# Variants of a minibinder against a Thomasclavelia acetyltransferase

The target was the [ribosomal protein bS18]-alanine N-acetyltransferase of Thomasclavelia.

Target sequence: MLIRKMNYLDVDTIVEIEKELFTSPWSRDDLYYEVEKNAFSTILILENDDEIVGYIGMWLLGDQTQITTIGIRKMYQGKGYGKLLMDKCEEITKMQEYPNINLEVRVSNEKAINLYKKCGFKIVATRKNYYQDNHEDAYLMIKEMEGK

Starting binder: MSALERYRRRIERSIRLFEEVLEAMEREAGYKFDDEEPTDEDREAFAYQIYSLVPDSEEGEERRKRFREALKEVEPYSLRAQLRYLRRSLANL

Predicted starting complex, target first:
Amino acid sequence: MLIRKMNYLDVDTIVEIEKELFTSPWSRDDLYYEVEKNAFSTILILENDDEIVGYIGMWLLGDQTQITTIGIRKMYQGKGYGKLLMDKCEEITKMQEYPNINLEVRVSNEKAINLYKKCGFKIVATRKNYYQDNHEDAYLMIKEMEGK
Amino acid sequence: MSALERYRRRIERSIRLFEEVLEAMEREAGYKFDDEEPTDEDREAFAYQIYSLVPDSEEGEERRKRFREALKEVEPYSLRAQLRYLRRSLANL
Repeated sequence: MLIRKMNYLDVDTIVEIEKELFTSPWSRDDLYYEVEKNAFSTILILENDDEIVGYIGMWLLGDQTQITTIGIRKMYQGKGYGKLLMDKCEEITKMQEYPNINLEVRVSNEKAINLYKKCGFKIVATRKNYYQDNHEDAYLMIKEMEGK
Repeated sequence: MSALERYRRRIERSIRLFEEVLEAMEREAGYKFDDEEPTDEDREAFAYQIYSLVPDSEEGEERRKRFREALKEVEPYSLRAQLRYLRRSLANL
């Protein structure tokens, strides 16, 4: 297993994974912007022998990390790879000495919420009608970084 | 102070910092930036990513100072896009 930075050659593959995993997947243009143009963005790829297993996207904002997306191919789900990517995000956050990691998640996404809770994230607020496709609420979840 | 209150304060600080940097860039440029997407040539002058500009080896206060300086190297469209997100994040609490 290898973790590496996403580059523009990965965009088509990640687009296909996004379509398989999400009702409102990121577009090709969105991913290209995040990889090539967004100064705050880092997307990491989890790879096994040239096969993309999953990915995590984040923004590094100077005093906090925000997770923007996390995806594991369906065939690799339930094997601890989501936690592995979350652990890498925490490692980067610790290296930057940022005090927290935050994210938004659909209130209906029980699997993701359970993963984040196991990683030490807590629900701290609800953002009403946050998702544009169905007006679903989001939880704002935060992990405070302690004891560097 | 709660985690939510700490989050709110951090967002507020980031908004002020991004606003200060953009205002300084506009003063130097002599005009106000807008939300029009820049050309590829415009972007060539600013193609930095923050992760590569803020070294892991620096200590806390110096790291924060370095991040502030690194923002001046960020393409203004990217700064404005992130500022809009930060403002929405604060307003939707």

Every structure and binding effect described here was predicted by computation, not measured.

## 1. Y7M and F18T

The complex bearing binder edits Y7M and F18T was predicted to be far looser than that of the starting design, which remained the template (the best design so far). In helix 1, Y7 had rested against target N102, L140 and I142 and hydrogen-bonded to R127, while F18 had met target F40. The variant could not be placed reliably. Losing two aromatic rings and a hydrogen-bonding hydroxyl plausibly weakened the helix's hold.

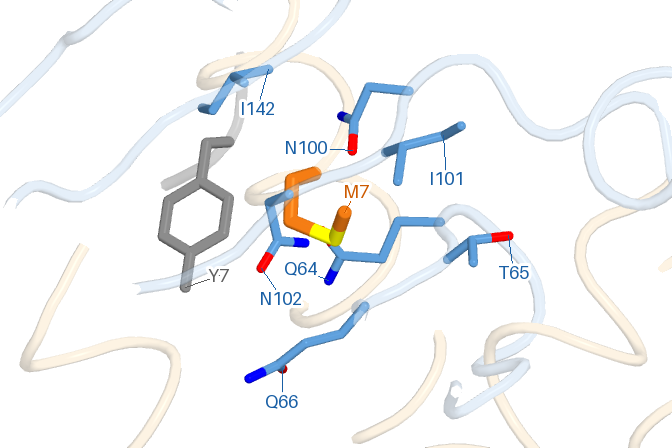
Y7M, laid onto the earlier pose near target N100, N102 and I142, with the old side chain gray, the new one orange and target residues blue. Only one of the repeated predictions is pictured each time, with dashes for its possible hydrogen bonds; the description keeps to bonds found in a majority of the models.

## 2. A3I, S78D, Q82F and Y85F

In the prediction, these edits appeared to impair binding severely, and they were discarded. A3 had touched target E144. In helix 4, S78 had hydrogen-bonded to the backbone of target A39, Q82 had lain against F40, W59 and L61, and Y85 had contacted W59 and hydrogen-bonded to Q66. Phenylalanine cannot make that last bond, but no dependable pose emerged to show which edit mattered.

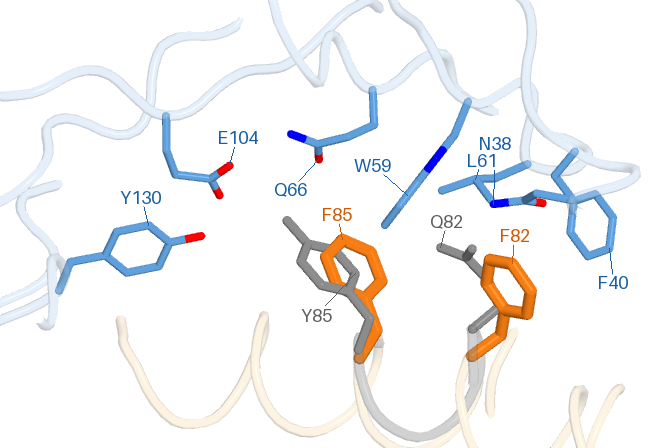
Q82F and Y85F near target F40, W59, L61 and Q66.

## 3. A3L, L4Q, D56N and L79V

Relative to the template, this variant probably bound far worse in the model, and it was dropped. Besides altering A3, it put a polar group where L4 had covered target V124 and A125, neutralized D56 beside target M95 and Q96, and shortened L79 next to target F40. Poorer hydrophobic contact was a possible cause, although the binder's placement was too uncertain to tell.

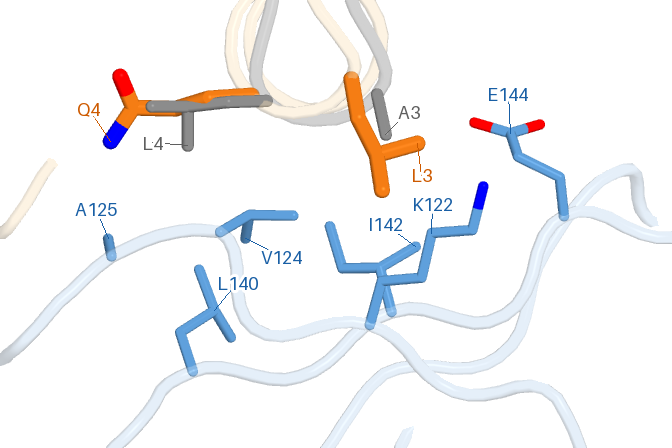
A3L and L4Q near target V124, A125 and E144.

## 4. F18V and F67Y

The complex with F18V and F67Y was predicted to be much looser, so the template stood. F18 had contacted target F40, and F67, in helix 3, had lain over target L61 and G62. No trustworthy arrangement was found. Valine has less reach than phenylalanine, and tyrosine's hydroxyl needs room and a polar partner, so either edit might have disturbed the fit.

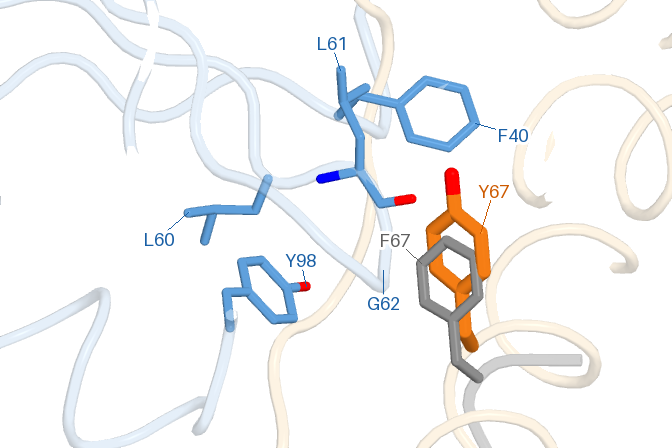
F67Y, laid onto the earlier pose near target F40, L61 and G62.

## 5. F67H and L79I

F67H with L79I appeared to weaken predicted binding greatly and was rejected. H67 stayed against target G62 and hydrogen-bonded to the L61 backbone, but I79 only grazed target F40. Binder I50 lost its backbone hydrogen bond with target A39, while binder R43 gained a backbone hydrogen bond to target K37. The new polar contacts seemingly did not compensate for poorer nonpolar packing.

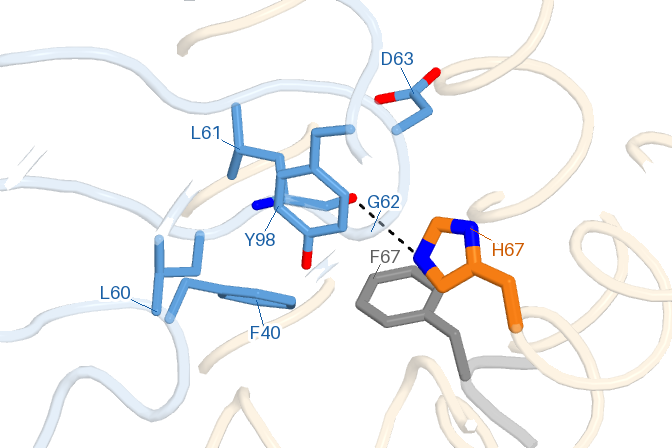
F67H near target L61 and G62.

## 6. R13K, R63S, Q82R and N92Y

This variant probably bound much worse than the template, by prediction, and was set aside without a credible pose. R13 had formed a salt bridge with target D63, R63 had lain along target Q96 and E97 and hydrogen-bonded to the Q96 backbone, and N92 had made a backbone hydrogen bond to target R127. Q82R brought a charge to the hydrophobic target patch of F40, W59 and L61, a plausible but unisolated liability.

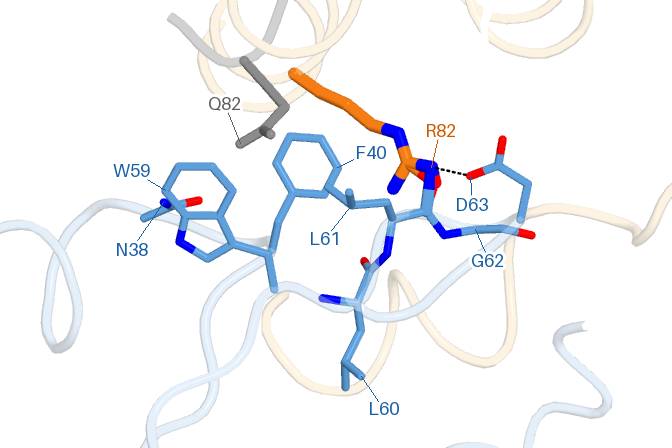
Q82R near target F40, W59 and L61.

## 7. R63L and L79F

The modelled complex bearing R63L and L79F was likely far looser, and neither edit was kept. Leucine could not reproduce R63's hydrogen bond to the target Q96 backbone, and phenylalanine added bulk where L79 had met target F40. With the binder's position unresolved, crowding there remained a conjecture.

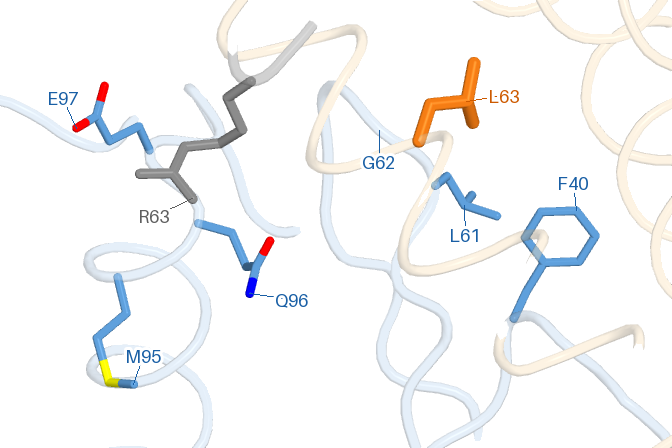
R63L, laid onto the earlier pose near target Q96 and E97.

## 8. Y48L, Q49E, I50L and S78Q

These edits appeared to have little effect on predicted binding, and the template was retained. In the binder's loop, position 48 remained peripheral, E49 lacked Q49's hydrogen bond to target K5, and L50 kept the contact with target F40 but not the backbone bond to A39. Binder L79 also left F40. Q78 traded serine's bond to the A39 backbone for one to the target K37 backbone, which binder Y77 also engaged on leaving Y33. Gains and losses may have balanced.

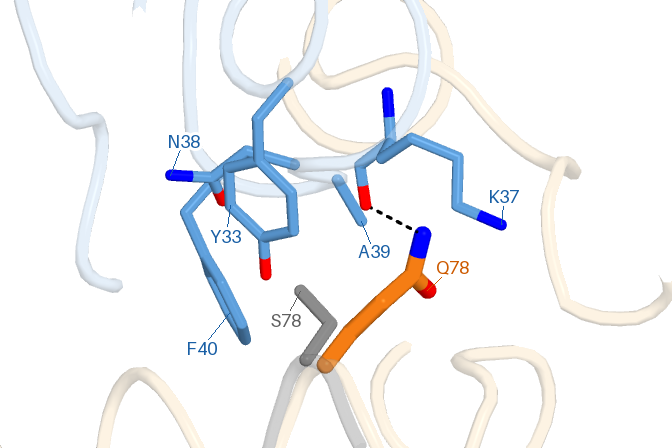
S78Q near target K37, N38 and A39.

## 9. Y51E and A81R

Relative to the template, the variant with Y51E and A81R was predicted to bind better, and it became the new template. Y51 had rested on target L60 and I92, whereas E51 formed a salt bridge with target K5 and a hydrogen bond to T42. R81 reached across target Y33, which alanine had scarcely touched. Binder S78 exchanged its A39 bond for one to Y33, and binder Y85 lost target Q66. Both the polar pairing and the longer side chain against a ring may have helped.

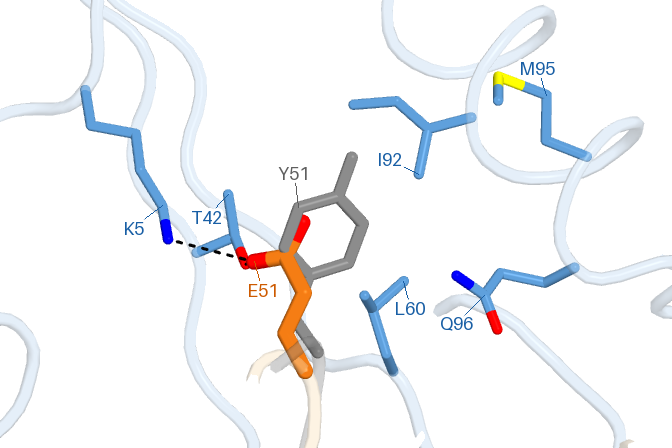
Y51E near target K5, T42, L60 and I92.

## 10. A3R, L4Y, R64W and L93A

The complex bearing these edits was predicted to be about as tight as the template's, and they were not adopted. R3 spread over target V124, I142 and E144 and hydrogen-bonded to the I142 backbone, but approached the positive K122. Y4 added target L140, W64 newly met target G62 and D63, and position 93 stayed marginal. Charge repulsion, or the loss of I50's backbone bond and R43's contact with target K37, may have offset the added surface.

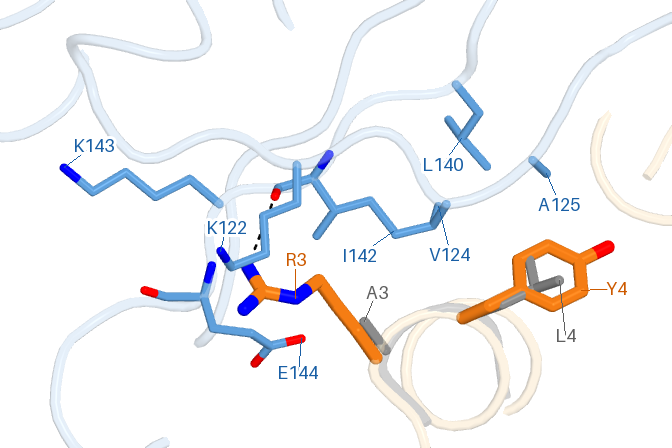
A3R and L4Y near target K122, V124, L140, I142 and E144.

## 11. A3E and R43A

A3E with R43A appeared to impair computed binding sharply and was discarded. E3 touched target V124 but set its negative charge beside E144. A43, in helix 2, still contacted target K37 without arginine's like charge. Binder R81 gained a salt bridge with target D30, while E51 lost its bond to target T42 and R10 left target D63. Repulsion at E144 was a reasonable suspect, though A3E was not tested alone.

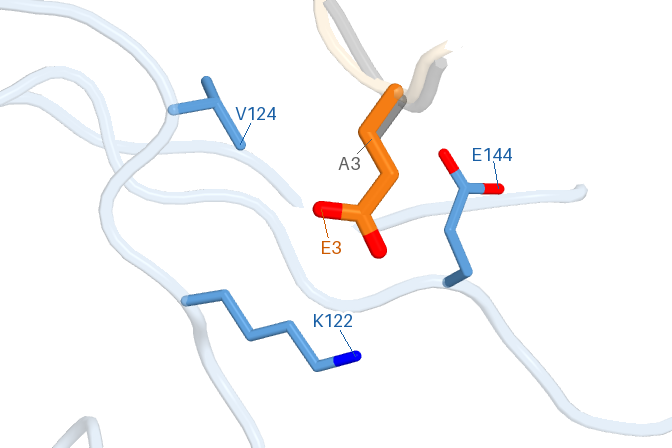
A3E near target K122, V124 and E144.

## 12. Y48F and Q49Y

This variant probably bound worse than the template in the model and was not kept. Y48 and Q49 had only brushed the target, and their replacements made no lasting contact. Their neighbors changed more: I50 lost target A39 and F40, and E51 lost its bond to target T42. The edits may therefore have acted through the shape of the loop.

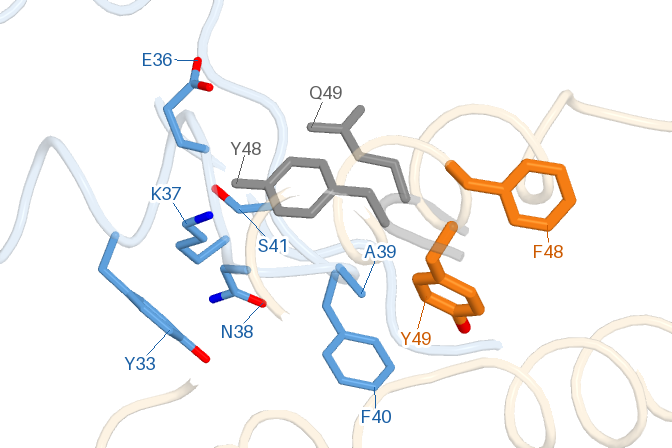
Y48F and Q49Y near target A39, F40 and S41.

## 13. Q49L and L71E

The complex with Q49L and L71E was predicted to be looser, leaving the template unchanged. L49 lost glutamine's light contacts, and the binder settled differently on the target. Where L71 had met target F40, E71 instead paired with K5 and hydrogen-bonded to T42 and the A39 backbone, displacing I50 as A39's partner. A charged residue seemed ill suited to the original position against F40, despite the bonds it found elsewhere.

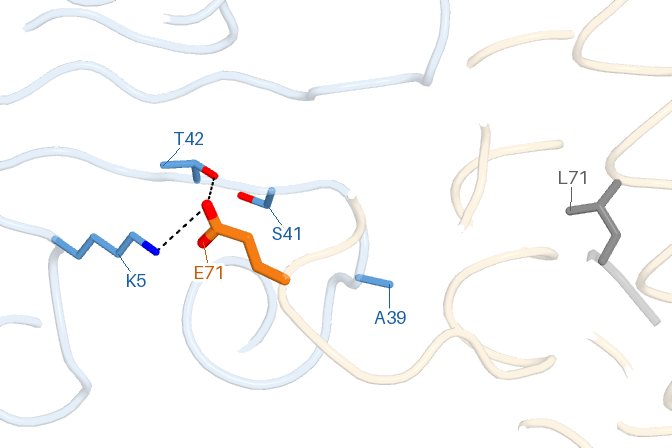
L71E near target K5, A39 and T42, with the old binder laid onto the new pose.

## 14. R43K and R63H

R43K with R63H appeared to leave predicted binding essentially unchanged, and the pair was not carried forward. K43 exchanged an unfavorable approach to target K37 for a salt bridge with E36. H63 only skimmed target Q96, which arginine had lain against. Binder Y7 gained target Q64, and S78 recovered its bond to the target A39 backbone. Arginine at 63 thus seemed dispensable, at least with these compensations.

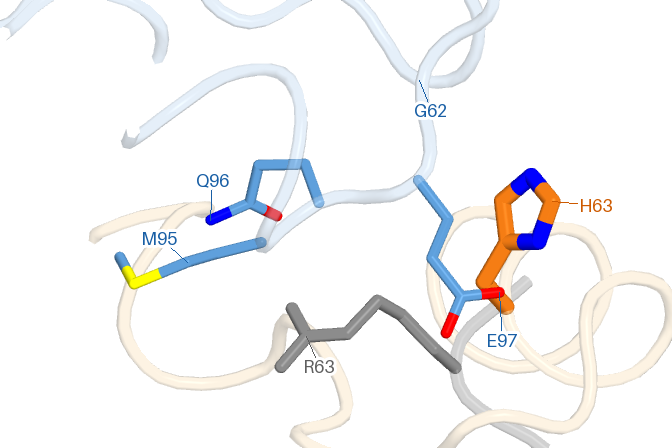
R63H near target G62, Q96 and E97.

## 15. S78Q and R81L

The variant with S78Q and R81L was predicted to bind far worse than the template and was dropped. Q78 kept serine's bond to the target K37 backbone but lost that to Y33, while L81 still lay against Y33. I50's backbone bond and L79's contact with target F40 disappeared. Both had also vanished with S78Q in variant 8 at no net cost, so the contacts did not readily explain so large a decline.

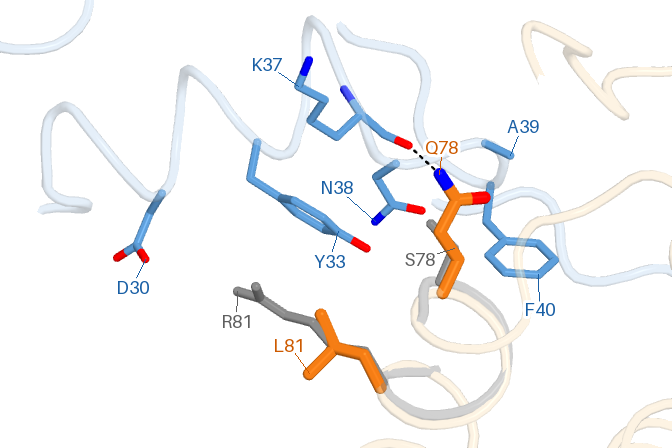
S78Q and R81L near target D30, Y33 and K37.

## 16. A3I, E51W, S52M and S78N

The modelled complex bearing these edits was likely tighter, and the variant became the template. I3 extended alanine's contact with target E144 to the nonpolar V124 and I142. W51 gave up the salt bridge with target K5 but kept a hydrogen bond to T42 and rested on L60, while M52 merely brushed K5. N78 hydrogen-bonded to target Y33, N38 and the A39 backbone and touched F40, its amide apparently suiting this cluster of polar groups. No single edit could be credited, and A3I had also appeared in the much weaker prediction for variant 2.

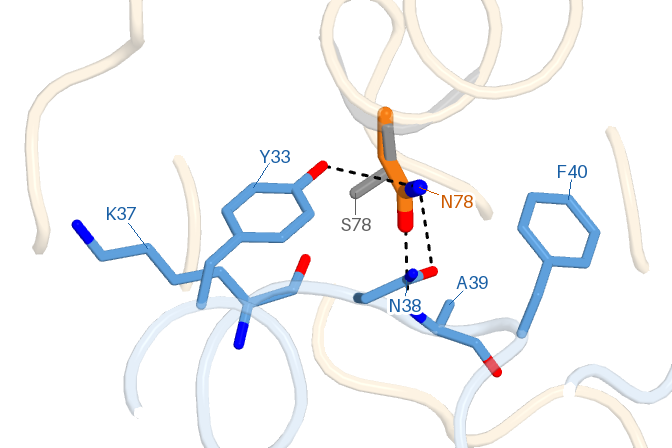
S78N near target Y33, N38, A39 and F40.

## 17. R63L and R81Y

R63L with R81Y appeared to impair predicted binding severely and was rejected. L63 lost arginine's contacts with target Q96 and E97. Y81 kept target Y33 and added W59, but the binder moved, breaking I50's backbone bond and the salt bridge from binder E37 to target K37. Either edit could have prompted the movement.

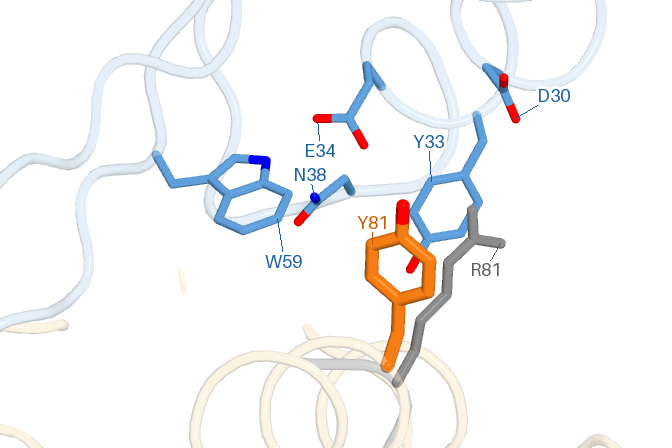
R81Y near target Y33 and W59.

## What the target favored

Variant 16 was the best design overall, with a confidently predicted interface. It differed from the start by A3I, Y51W, S52M, S78N and A81R.

Final binder: MSILERYRRRIERSIRLFEEVLEAMEREAGYKFDDEEPTDEDREAFAYQIWMLVPDSEEGEERRKRFREALKEVEPYNLRRQLRYLRRSLANL

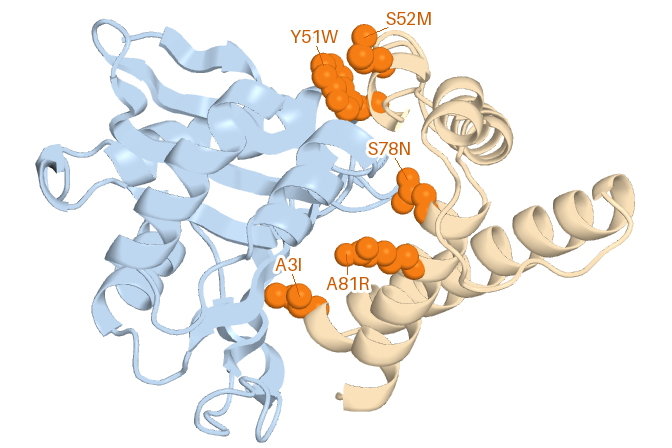
The final complex, with the target pale blue, the binder pale orange and side chains that differ from the start as orange spheres.

The predictions favored a hydrophobic center, with binder F18, I50, L71, V74 and L79 around target F40, F67 over L61 and G62, and the neutral Q82 beside W59. On helix 1, they favored I3, L4 and Y7 against the target surface of V124, A125, L140 and I142, with R6 pairing with E144. Nearer the polar target residues, they favored a side chain at 51 able to hydrogen-bond to T42, asparagine at 78 by N38, and arginine at 81 against Y33.

Changes to F18, F67, L71, L79 or Q82, an acid at 3, leucine at 63, and leucine or tyrosine at 81 occurred only in variants predicted to bind worse. Because edits always came in groups, these are choices the predictions suggest avoiding rather than individually established penalties.